The target is the YchJ-like middle NTF2-like domain-containing protein from Alteromonas: MLCFCCSNKPYSECCEPKHTGATIAESAQALMRSRFSAYCLSNWAYILKTYAKKQRASLSEQALEESASGTKWLALSVFPPSAKAQQSSVTTEQVEFKAYYAVNHKPYLMHETSDFVMEDNEWRYTTGIMHSDSGLLKTGRNDPCFCGSGKKFKQCCLKRI

The starting design is a 63-residue minibinder: MSRRRRRRRRRERERLLRRLLRMMREGADPDDVREVLEELEPLGGRIDFNIYLAIRRYLRANE

Folding the sequences together gives this model.
Amino acid sequence: MLCFCCSNKPYSECCEPKHTGATIAESAQALMRSRFSAYCLSNWAYILKTYAKKQRASLSEQALEESASGTKWLALSVFPPSAKAQQSSVTTEQVEFKAYYAVNHKPYLMHETSDFVMEDNEWRYTTGIMHSDSGLLKTGRNDPCFCGSGKKFKQCCLKRI
Amino acid sequence: MSRRRRRRRRRERERLLRRLLRMMREGADPDDVREVLEELEPLGGRIDFNIYLAIRRYLRANE
Repeated sequence: MLCFCCSNKPYSECCEPKHTGATIAESAQALMRSRFSAYCLSNWAYILKTYAKKQRASLSEQALEESASGTKWLALSVFPPSAKAQQSSVTTEQVEFKAYYAVNHKPYLMHETSDFVMEDNEWRYTTGIMHSDSGLLKTGRNDPCFCGSGKKFKQCCLKRI
Repeated sequence: MSRRRRRRRRRERERLLRRLLRMMREGADPDDVREVLEELEPLGGRIDFNIYLAIRRYLRANE
């Protein structure tokens, strides 16, 4: 099966090794993709352990499950690295992405520029800027699908809501 | 931009985030919560993935 992170690789060759612990994420982008796949699989232990220590201290698997309850994850689009690579360093990195999801048959966008730090030789997520285009999507049936497939919404993500 | 101005903006966005979270705990009108959320981005306010999901759950009452 293809990976839930929309990399177009098999799950077994993409995020699964990170989830099983066979490998660690090689970059902040790889970590971001593995966390999105973990949300798709309700793997809260992986989500929790991949938060930076400071943020993890106030979280629990139960809190993560409650926040994500009823969510169907539709697609992930990860932006190329910014030309403003000032955030790029050995120990810090940013990843900009759009995550598309549905709740109660309505589509939503989460557009975030996320901050990642290196802790104990592993990338960890901290926090991010949530862009103002995030929220409920108002997409017509015949509009191009927001996931970038090239199909009309009614022929693509609308079927999955 | 001066250091004093940057500190003021940082304090302002921290206050807004704390206010937003308090409003949710106290059962504020979702429209009022949405207004505060919309003020955060222009100030460079940060919200993690999980907190954002919780805010969106709160706001869905009016969507």

The site spans the target's strands (Trp73, Tyr108, Met110, Glu112, Asp115, Tyr125 to Met130), helices (Arg35, Tyr39, Leu64, Ser67) and loops (Tyr51, His131, Ser132). The binder meets it with its second and third helices, the loop between them and its tail. Every structure and binding outcome here is computed, not measured. Each design mutates the parent sequence, meaning the best binder so far.

Should alanine in place of Glu35, with glutamine in place of Phe49, be avoided? No, it boosts predicted binding, and this becomes the parent sequence. Position 35 holds no lasting contact either way. In the third helix, Phe49 lies against the target's Tyr39, Trp73, Phe97 and Met110. Gln49 trades these for hydrogen bonds to the target's Arg35 and Glu112, keeping its backbone bond to Tyr125. An amide plausibly suits these charged neighbors, though neither mutation is tested alone.

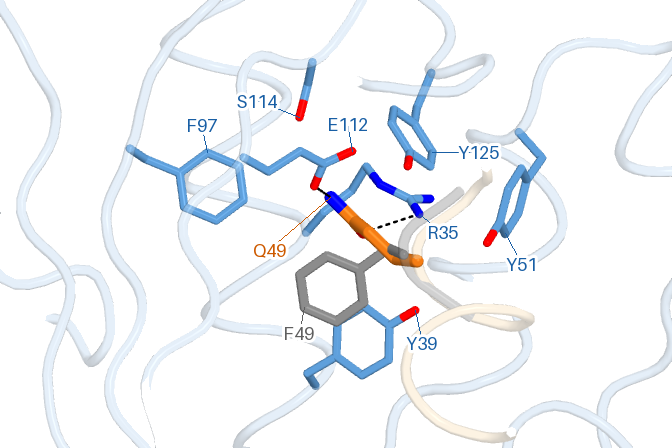
Glutamine (orange) in place of Phe49 (gray), with target residues including Arg35, Glu112 and Tyr125 in blue. Only one of the repeated predictions is pictured each time, with dashes for its possible hydrogen bonds; some don't hold up in repeat predictions, and the text doesn't count them.

Is the design with valine in place of Ile47 and glutamate in place of Arg60 a stronger or weaker binder than the parent sequence? Far weaker, by prediction. In the loop, Val47 preserves the backbone bond to the target's Gly128, while Glu60 adds a salt bridge to the target's Lys106. The binder's Glu41 loses some hold on the target's His131 and Ser132, but the contacts hardly explain so large a drop.

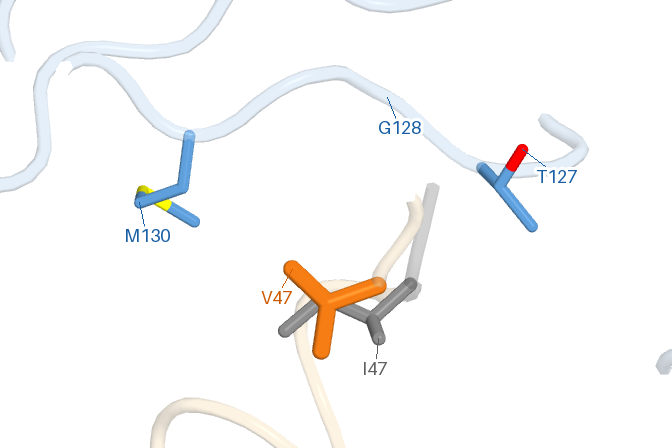
Valine in place of Ile47, beside the target's Thr127, Gly128 and Met130.

Describe how the design with leucine in place of Ala54 and tyrosine in place of Arg56 binds. It is predicted to bind more weakly than the parent sequence. Both sit in the third helix. Leu54 leans more firmly on the target's Ser67, but Tyr56 finds no lasting partner where arginine brushes the target's Tyr101 and Tyr108. The added bulk may shift the helix unhelpfully.

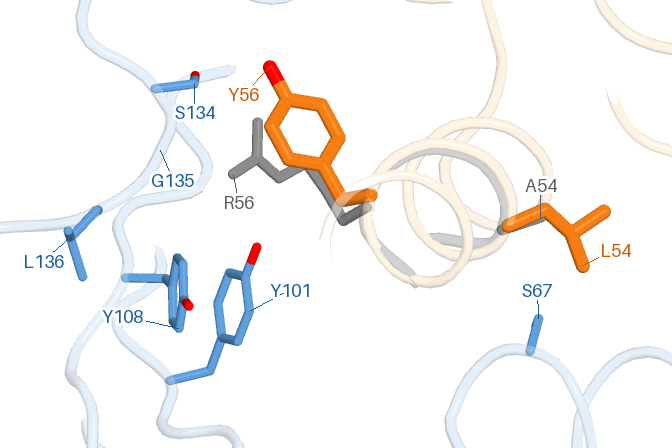
Leucine in place of Ala54 and tyrosine in place of Arg56, near the target's Ser67, Tyr101 and Tyr108.

Should glutamine in place of Arg46, with proline in place of Glu63, be avoided? Yes, predicted binding drops sharply, and the model cannot place the binder reliably. Neutral glutamine cannot reproduce the salt bridge from the loop's Arg46 to the target's Asp115. Glu63, in the tail, normally hydrogen-bonds to the target's Lys106 and Tyr108. Either loss could matter.

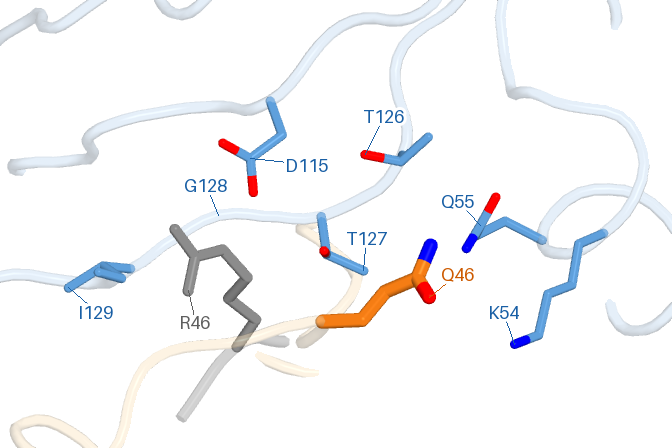
Glutamine in place of Arg46, laid onto the parent's pose near the target's Asp115 and Ile129.

Does glycine in place of Glu41, with proline in place of Arg56, make a stronger or weaker binder? A much weaker one is predicted. Gly41, in the second helix, gives up hydrogen bonds to the target's His131 and Ser132. Pro56 does reach the target's Val103 and Tyr108, but both new residues tend to destabilize helices, a likely cost here.

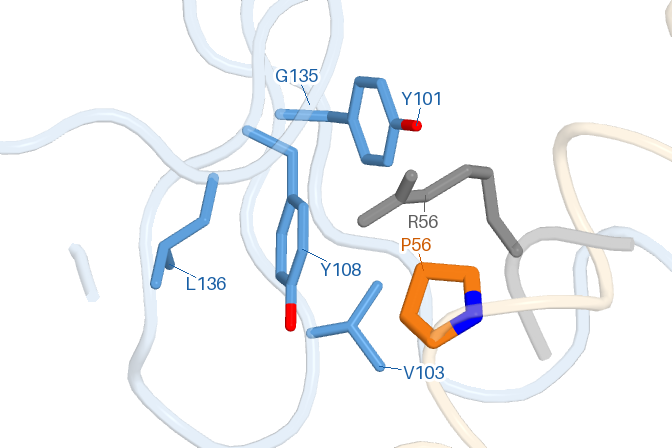
Proline in place of Arg56, near the target's Tyr101, Val103 and Tyr108.

Describe the binding with alanine in place of Arg46 and isoleucine in place of Leu53. It is expected to be far weaker, with no trustworthy arrangement of the complex. Alanine cannot pair with the target's Asp115. Leu53 nestles against the target's Ser67, Trp73 and Met110, where isoleucine, branching closer to the backbone, may fit differently.

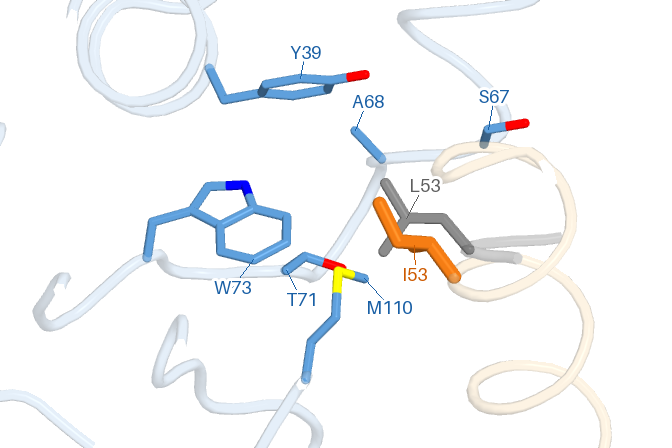
Isoleucine in place of Leu53, beside the target's Ser67, Trp73 and Met110.

Should lysine in place of Arg46, with glycine in place of Gln49, be avoided? Yes, predicted binding falls steeply and the binder's position becomes uncertain. Lysine retains the charge but lacks arginine's broad hydrogen-bonding tip for the target's Asp115. Glycine removes the amide serving the target's Arg35 and Glu112, so lysine cannot be blamed alone.

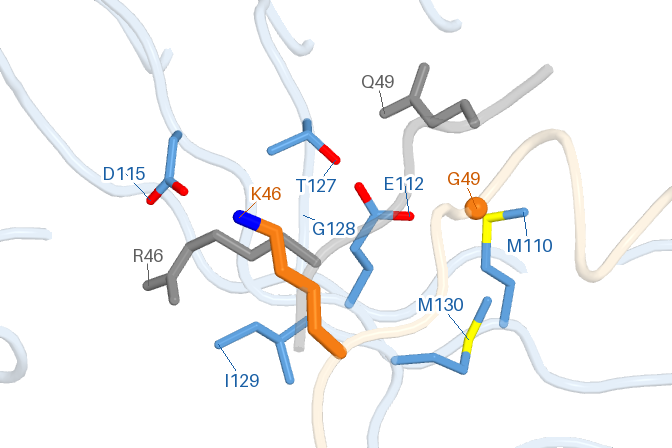
Lysine in place of Arg46 and glycine in place of Gln49, near the target's Glu112 and Asp115.

Is binding stronger or weaker with arginine in place of both Gly44 and Tyr52? Far weaker, the model suggests, and no dependable complex emerges. The loop's Gly44 only grazes the target's Ile129, whereas Tyr52 in the third helix covers the target's Met110 and Met130. A charged side chain is probably a poor match for those methionines.

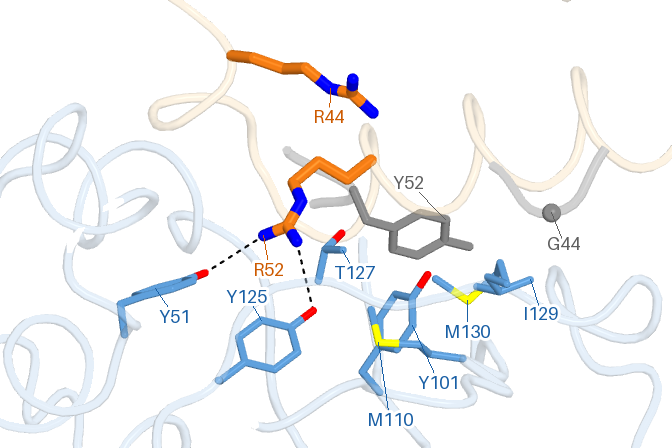
Arginine in place of Gly44 and Tyr52, near the target's Met110, Ile129 and Met130.

Describe how isoleucine in place of Arg56, with tryptophan in place of Glu63, affects binding. Predicted binding is much weaker. Ile56 touches the target's Val103 and Trp63 rests on the target's Asn104, but the tail's hydrogen bonds to the target's Lys106 and Tyr108 disappear. The new contacts seem a poor exchange for that polar attachment.

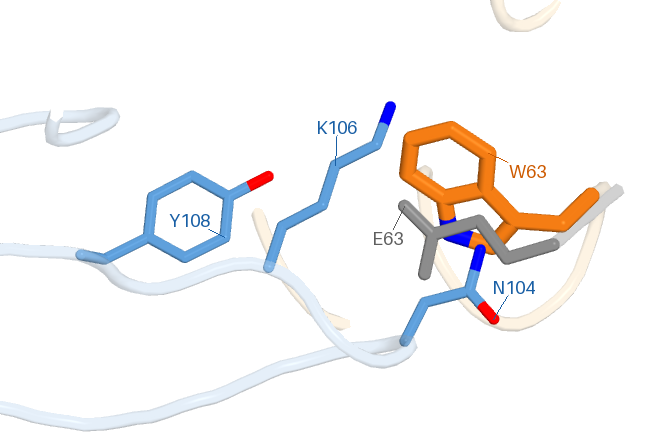
Tryptophan in place of Glu63, with the old binder laid onto the new pose, near the target's Asn104, Lys106 and Tyr108.

Should asparagine in place of Ile47, with tyrosine in place of Gln49, be avoided? Yes, predicted binding drops greatly, leaving the docking unresolved. Asparagine puts a polar group where isoleucine meets the target's Met130. Tyrosine restores a ring at position 49 and probably cannot copy glutamine's bonds to the target's Arg35 and Glu112.

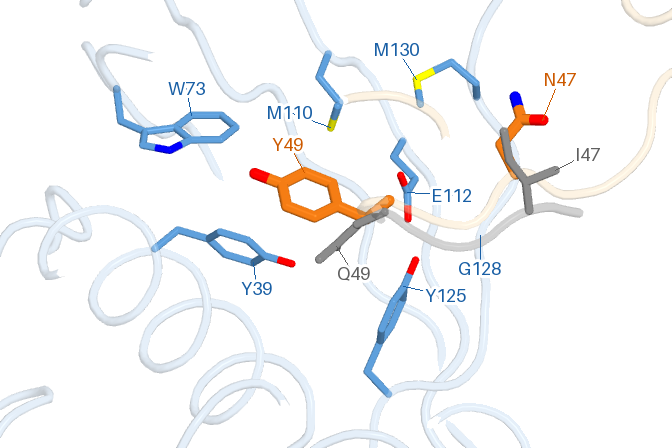
Asparagine in place of Ile47 and tyrosine in place of Gln49, near the target's Glu112, Tyr125 and Met130.

Does phenylalanine in place of both Glu41 and Leu53 give a stronger or weaker binder? Neither; it is predicted to be about on par, and the parent sequence stays. Phe41 swaps hydrogen bonds for close contact with the target's Met130 and Ser132. Phe53 keeps leucine's partners and also reaches the target's Tyr39. Both sites appear to accept a ring, though a gain could be masking a loss.

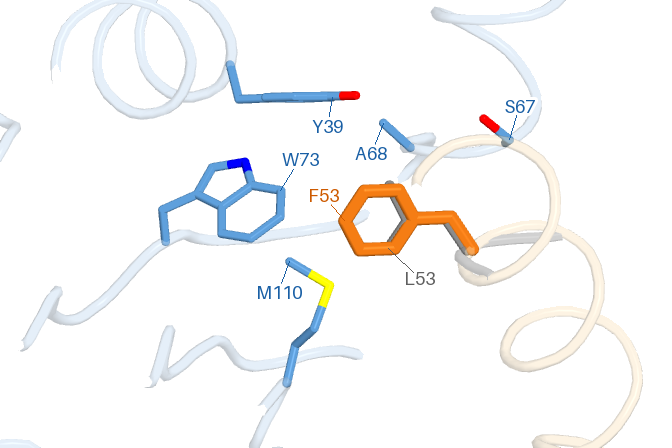
Phenylalanine in place of Leu53, beside the target's Tyr39, Trp73 and Met110.

Describe the binding with aspartate in place of Asn50 and histidine in place of Leu53. It is computed to be far weaker, with no convincing bound position. Asn50, early in the third helix, hydrogen-bonds to the target's Ser67 and lies against its Leu59 and Leu64. A charge beside those leucines, and polar histidine against the target's Trp73, could both be costly to bury.

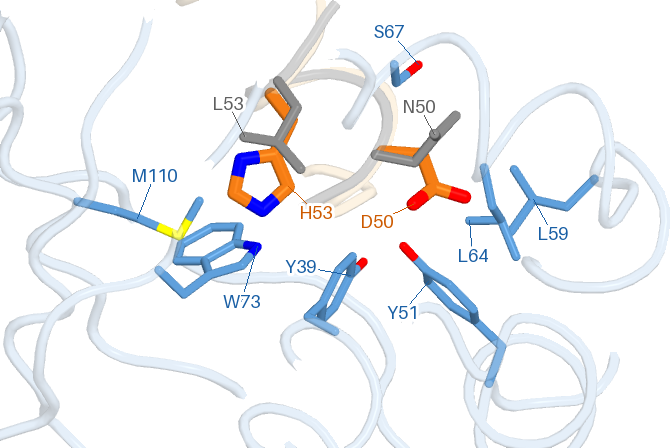
Aspartate in place of Asn50 and histidine in place of Leu53, laid onto the parent's pose near the target's Leu64, Ser67 and Trp73.

Should glutamine in place of Asn50, with tyrosine in place of Arg60, be avoided? Yes, predicted binding drops. The longer Gln50 still touches the target's Ser67 but no longer hydrogen-bonds to it, suggesting that reach matters. Late in the third helix, Tyr60 keeps arginine's contact with the target's Tyr108 but loses the one with Val103.

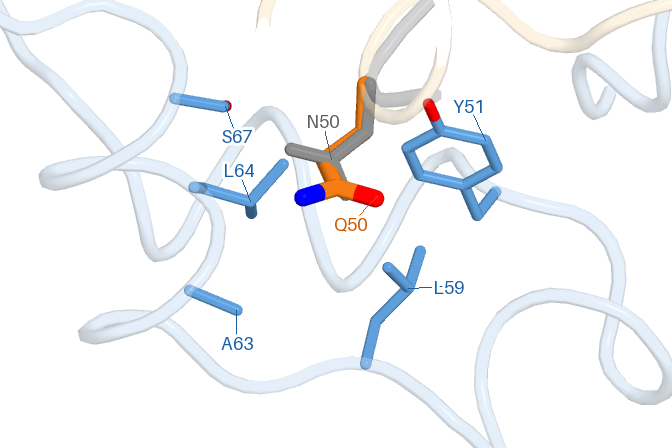
Glutamine in place of Asn50, near the target's Leu59, Leu64 and Ser67.

Is the design with aspartate in place of Glu41 and arginine in place of Tyr52 stronger or weaker? Much weaker, in the prediction. The shorter Asp41 loses hold of the target's His131 and Ser132. Arg52 forms a salt bridge with the target's Glu112 but leaves its Met110, and the binder's Gln49 loses its bond to the target's Arg35. The new charge pair may disturb better interactions.

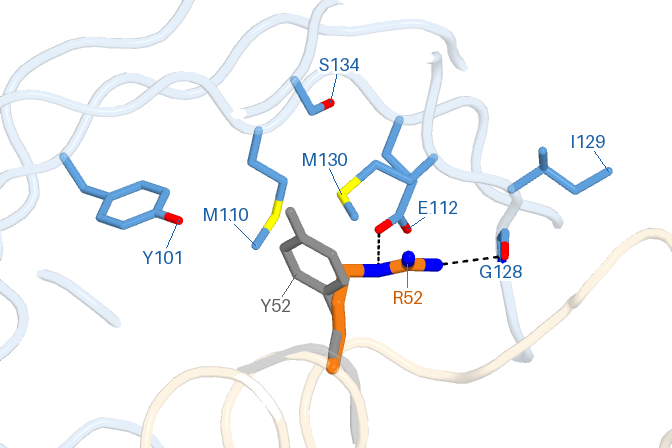
Arginine in place of Tyr52, near the target's Met110, Glu112 and Met130.

Describe how the design with serine in place of Asp48 and lysine in place of Arg60 binds. It is expected to bind far more weakly. The loop's Asp48 hydrogen-bonds to the target's Tyr51 and fits against its Tyr125 and Thr127, all of which little serine merely skims. Lys60 loses the target's Val103 and Tyr108, so charge alone seems no substitute for arginine.

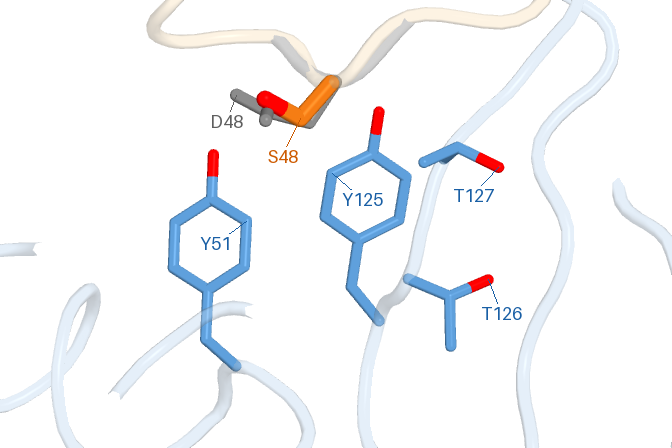
Serine in place of Asp48, near the target's Tyr51, Tyr125 and Thr127.

Should valine in place of Glu41, with lysine in place of Arg57, be avoided? No, predicted binding improves, and this becomes the parent sequence. Val41 rests against the target's Ser132 without glutamate's hydrogen bonds. In the third helix, Lys57 keeps the bond to the backbone of the target's Glu66 but leaves its Ser67. The contacts do not explain the gain, though Glu41's bonds appear dispensable.

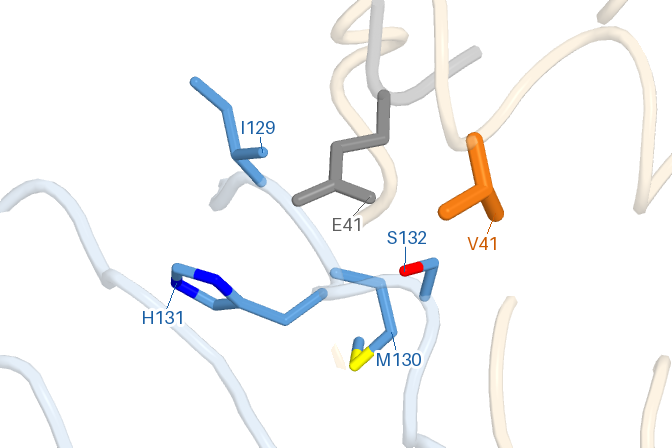
Valine in place of Glu41, beside the target's Met130, His131 and Ser132.

Is binding stronger or weaker with leucine in place of Ala54 and proline in place of Arg60? Weaker, as modelled. Leu54 again presses on the target's Ser67, while Pro60 abandons the target's Val103 and Tyr108. The binder's Asp48 also loses its bond to the target's Tyr51, and Leu53 leaves the target's Met110, perhaps because the helix shifts.

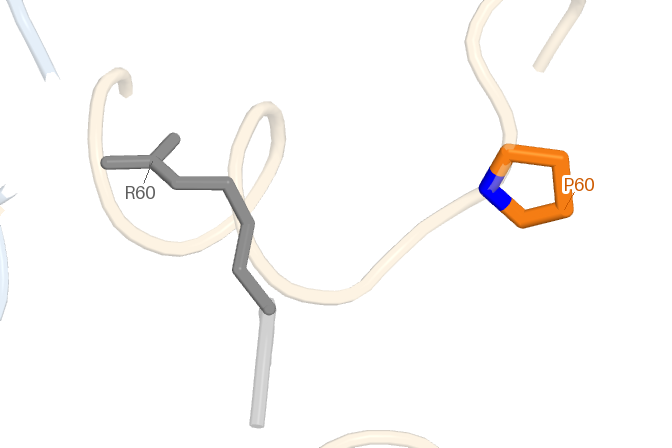
Proline in place of Arg60, with the old binder laid onto the new pose and no target residue close enough to draw.

Describe the binding with arginine in place of Gly44 and threonine in place of Asp48. It is predicted to roughly match the parent sequence, which is retained. Arg44 settles against the target's Ile129, while Thr48 touches the target's Tyr51 without hydrogen-bonding to it. These effects may cancel. Since Arg44 is tolerated here, Arg52 is the likelier cause of their earlier joint drop.

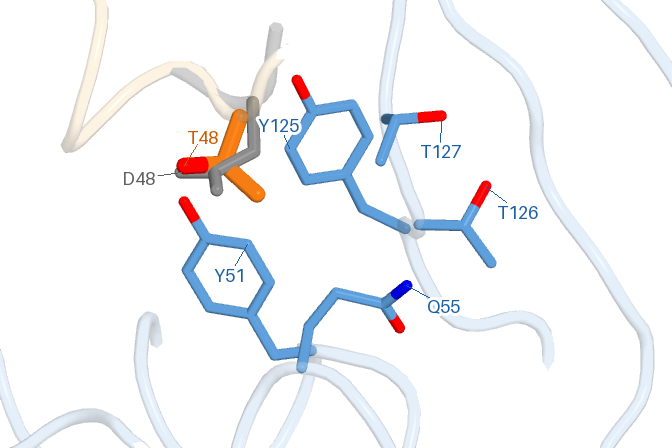
Threonine in place of Asp48, near the target's Tyr51, Tyr125 and Thr127.

The best design carries Ala35, Val41, Gln49 and Lys57. It has a confidently modelled interface and is predicted to bind far better than the start: MSRRRRRRRRRERERLLRRLLRMMREGADPDDVRAVLEELVPLGGRIDQNIYLAIRKYLRANE

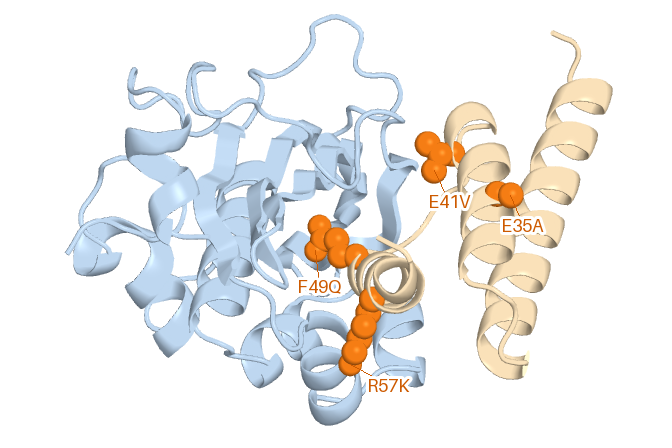
The final complex, with the target pale blue, the binder pale orange and the side chains that differ from the start as orange spheres.

Because the mutations come in pairs, preferences at single positions are inferences. In the binder's loop, the predictions favor Arg46 paired with the target's Asp115, a nonpolar residue at 47 with its backbone bonded to the target's Gly128, and aspartate or possibly threonine at 48 against the target's Tyr51.

In the third helix, they favor Gln49 for the target's Arg35 and Glu112, Asn50 for its Ser67, Tyr52 over its methionines, and leucine or phenylalanine at 53 against its Trp73. At the edges, they favor valine at 41 together with Lys57, Arg60 against the target's Val103 and Tyr108, and Glu63 bonded to its Lys106 and Tyr108.

The predictions weigh against replacing Arg46 or Arg60, even with lysine, against charged or polar substitutions at 52 and 53, and against bulk at 54 or proline in the third helix. A new salt bridge does not by itself make a better predicted binder.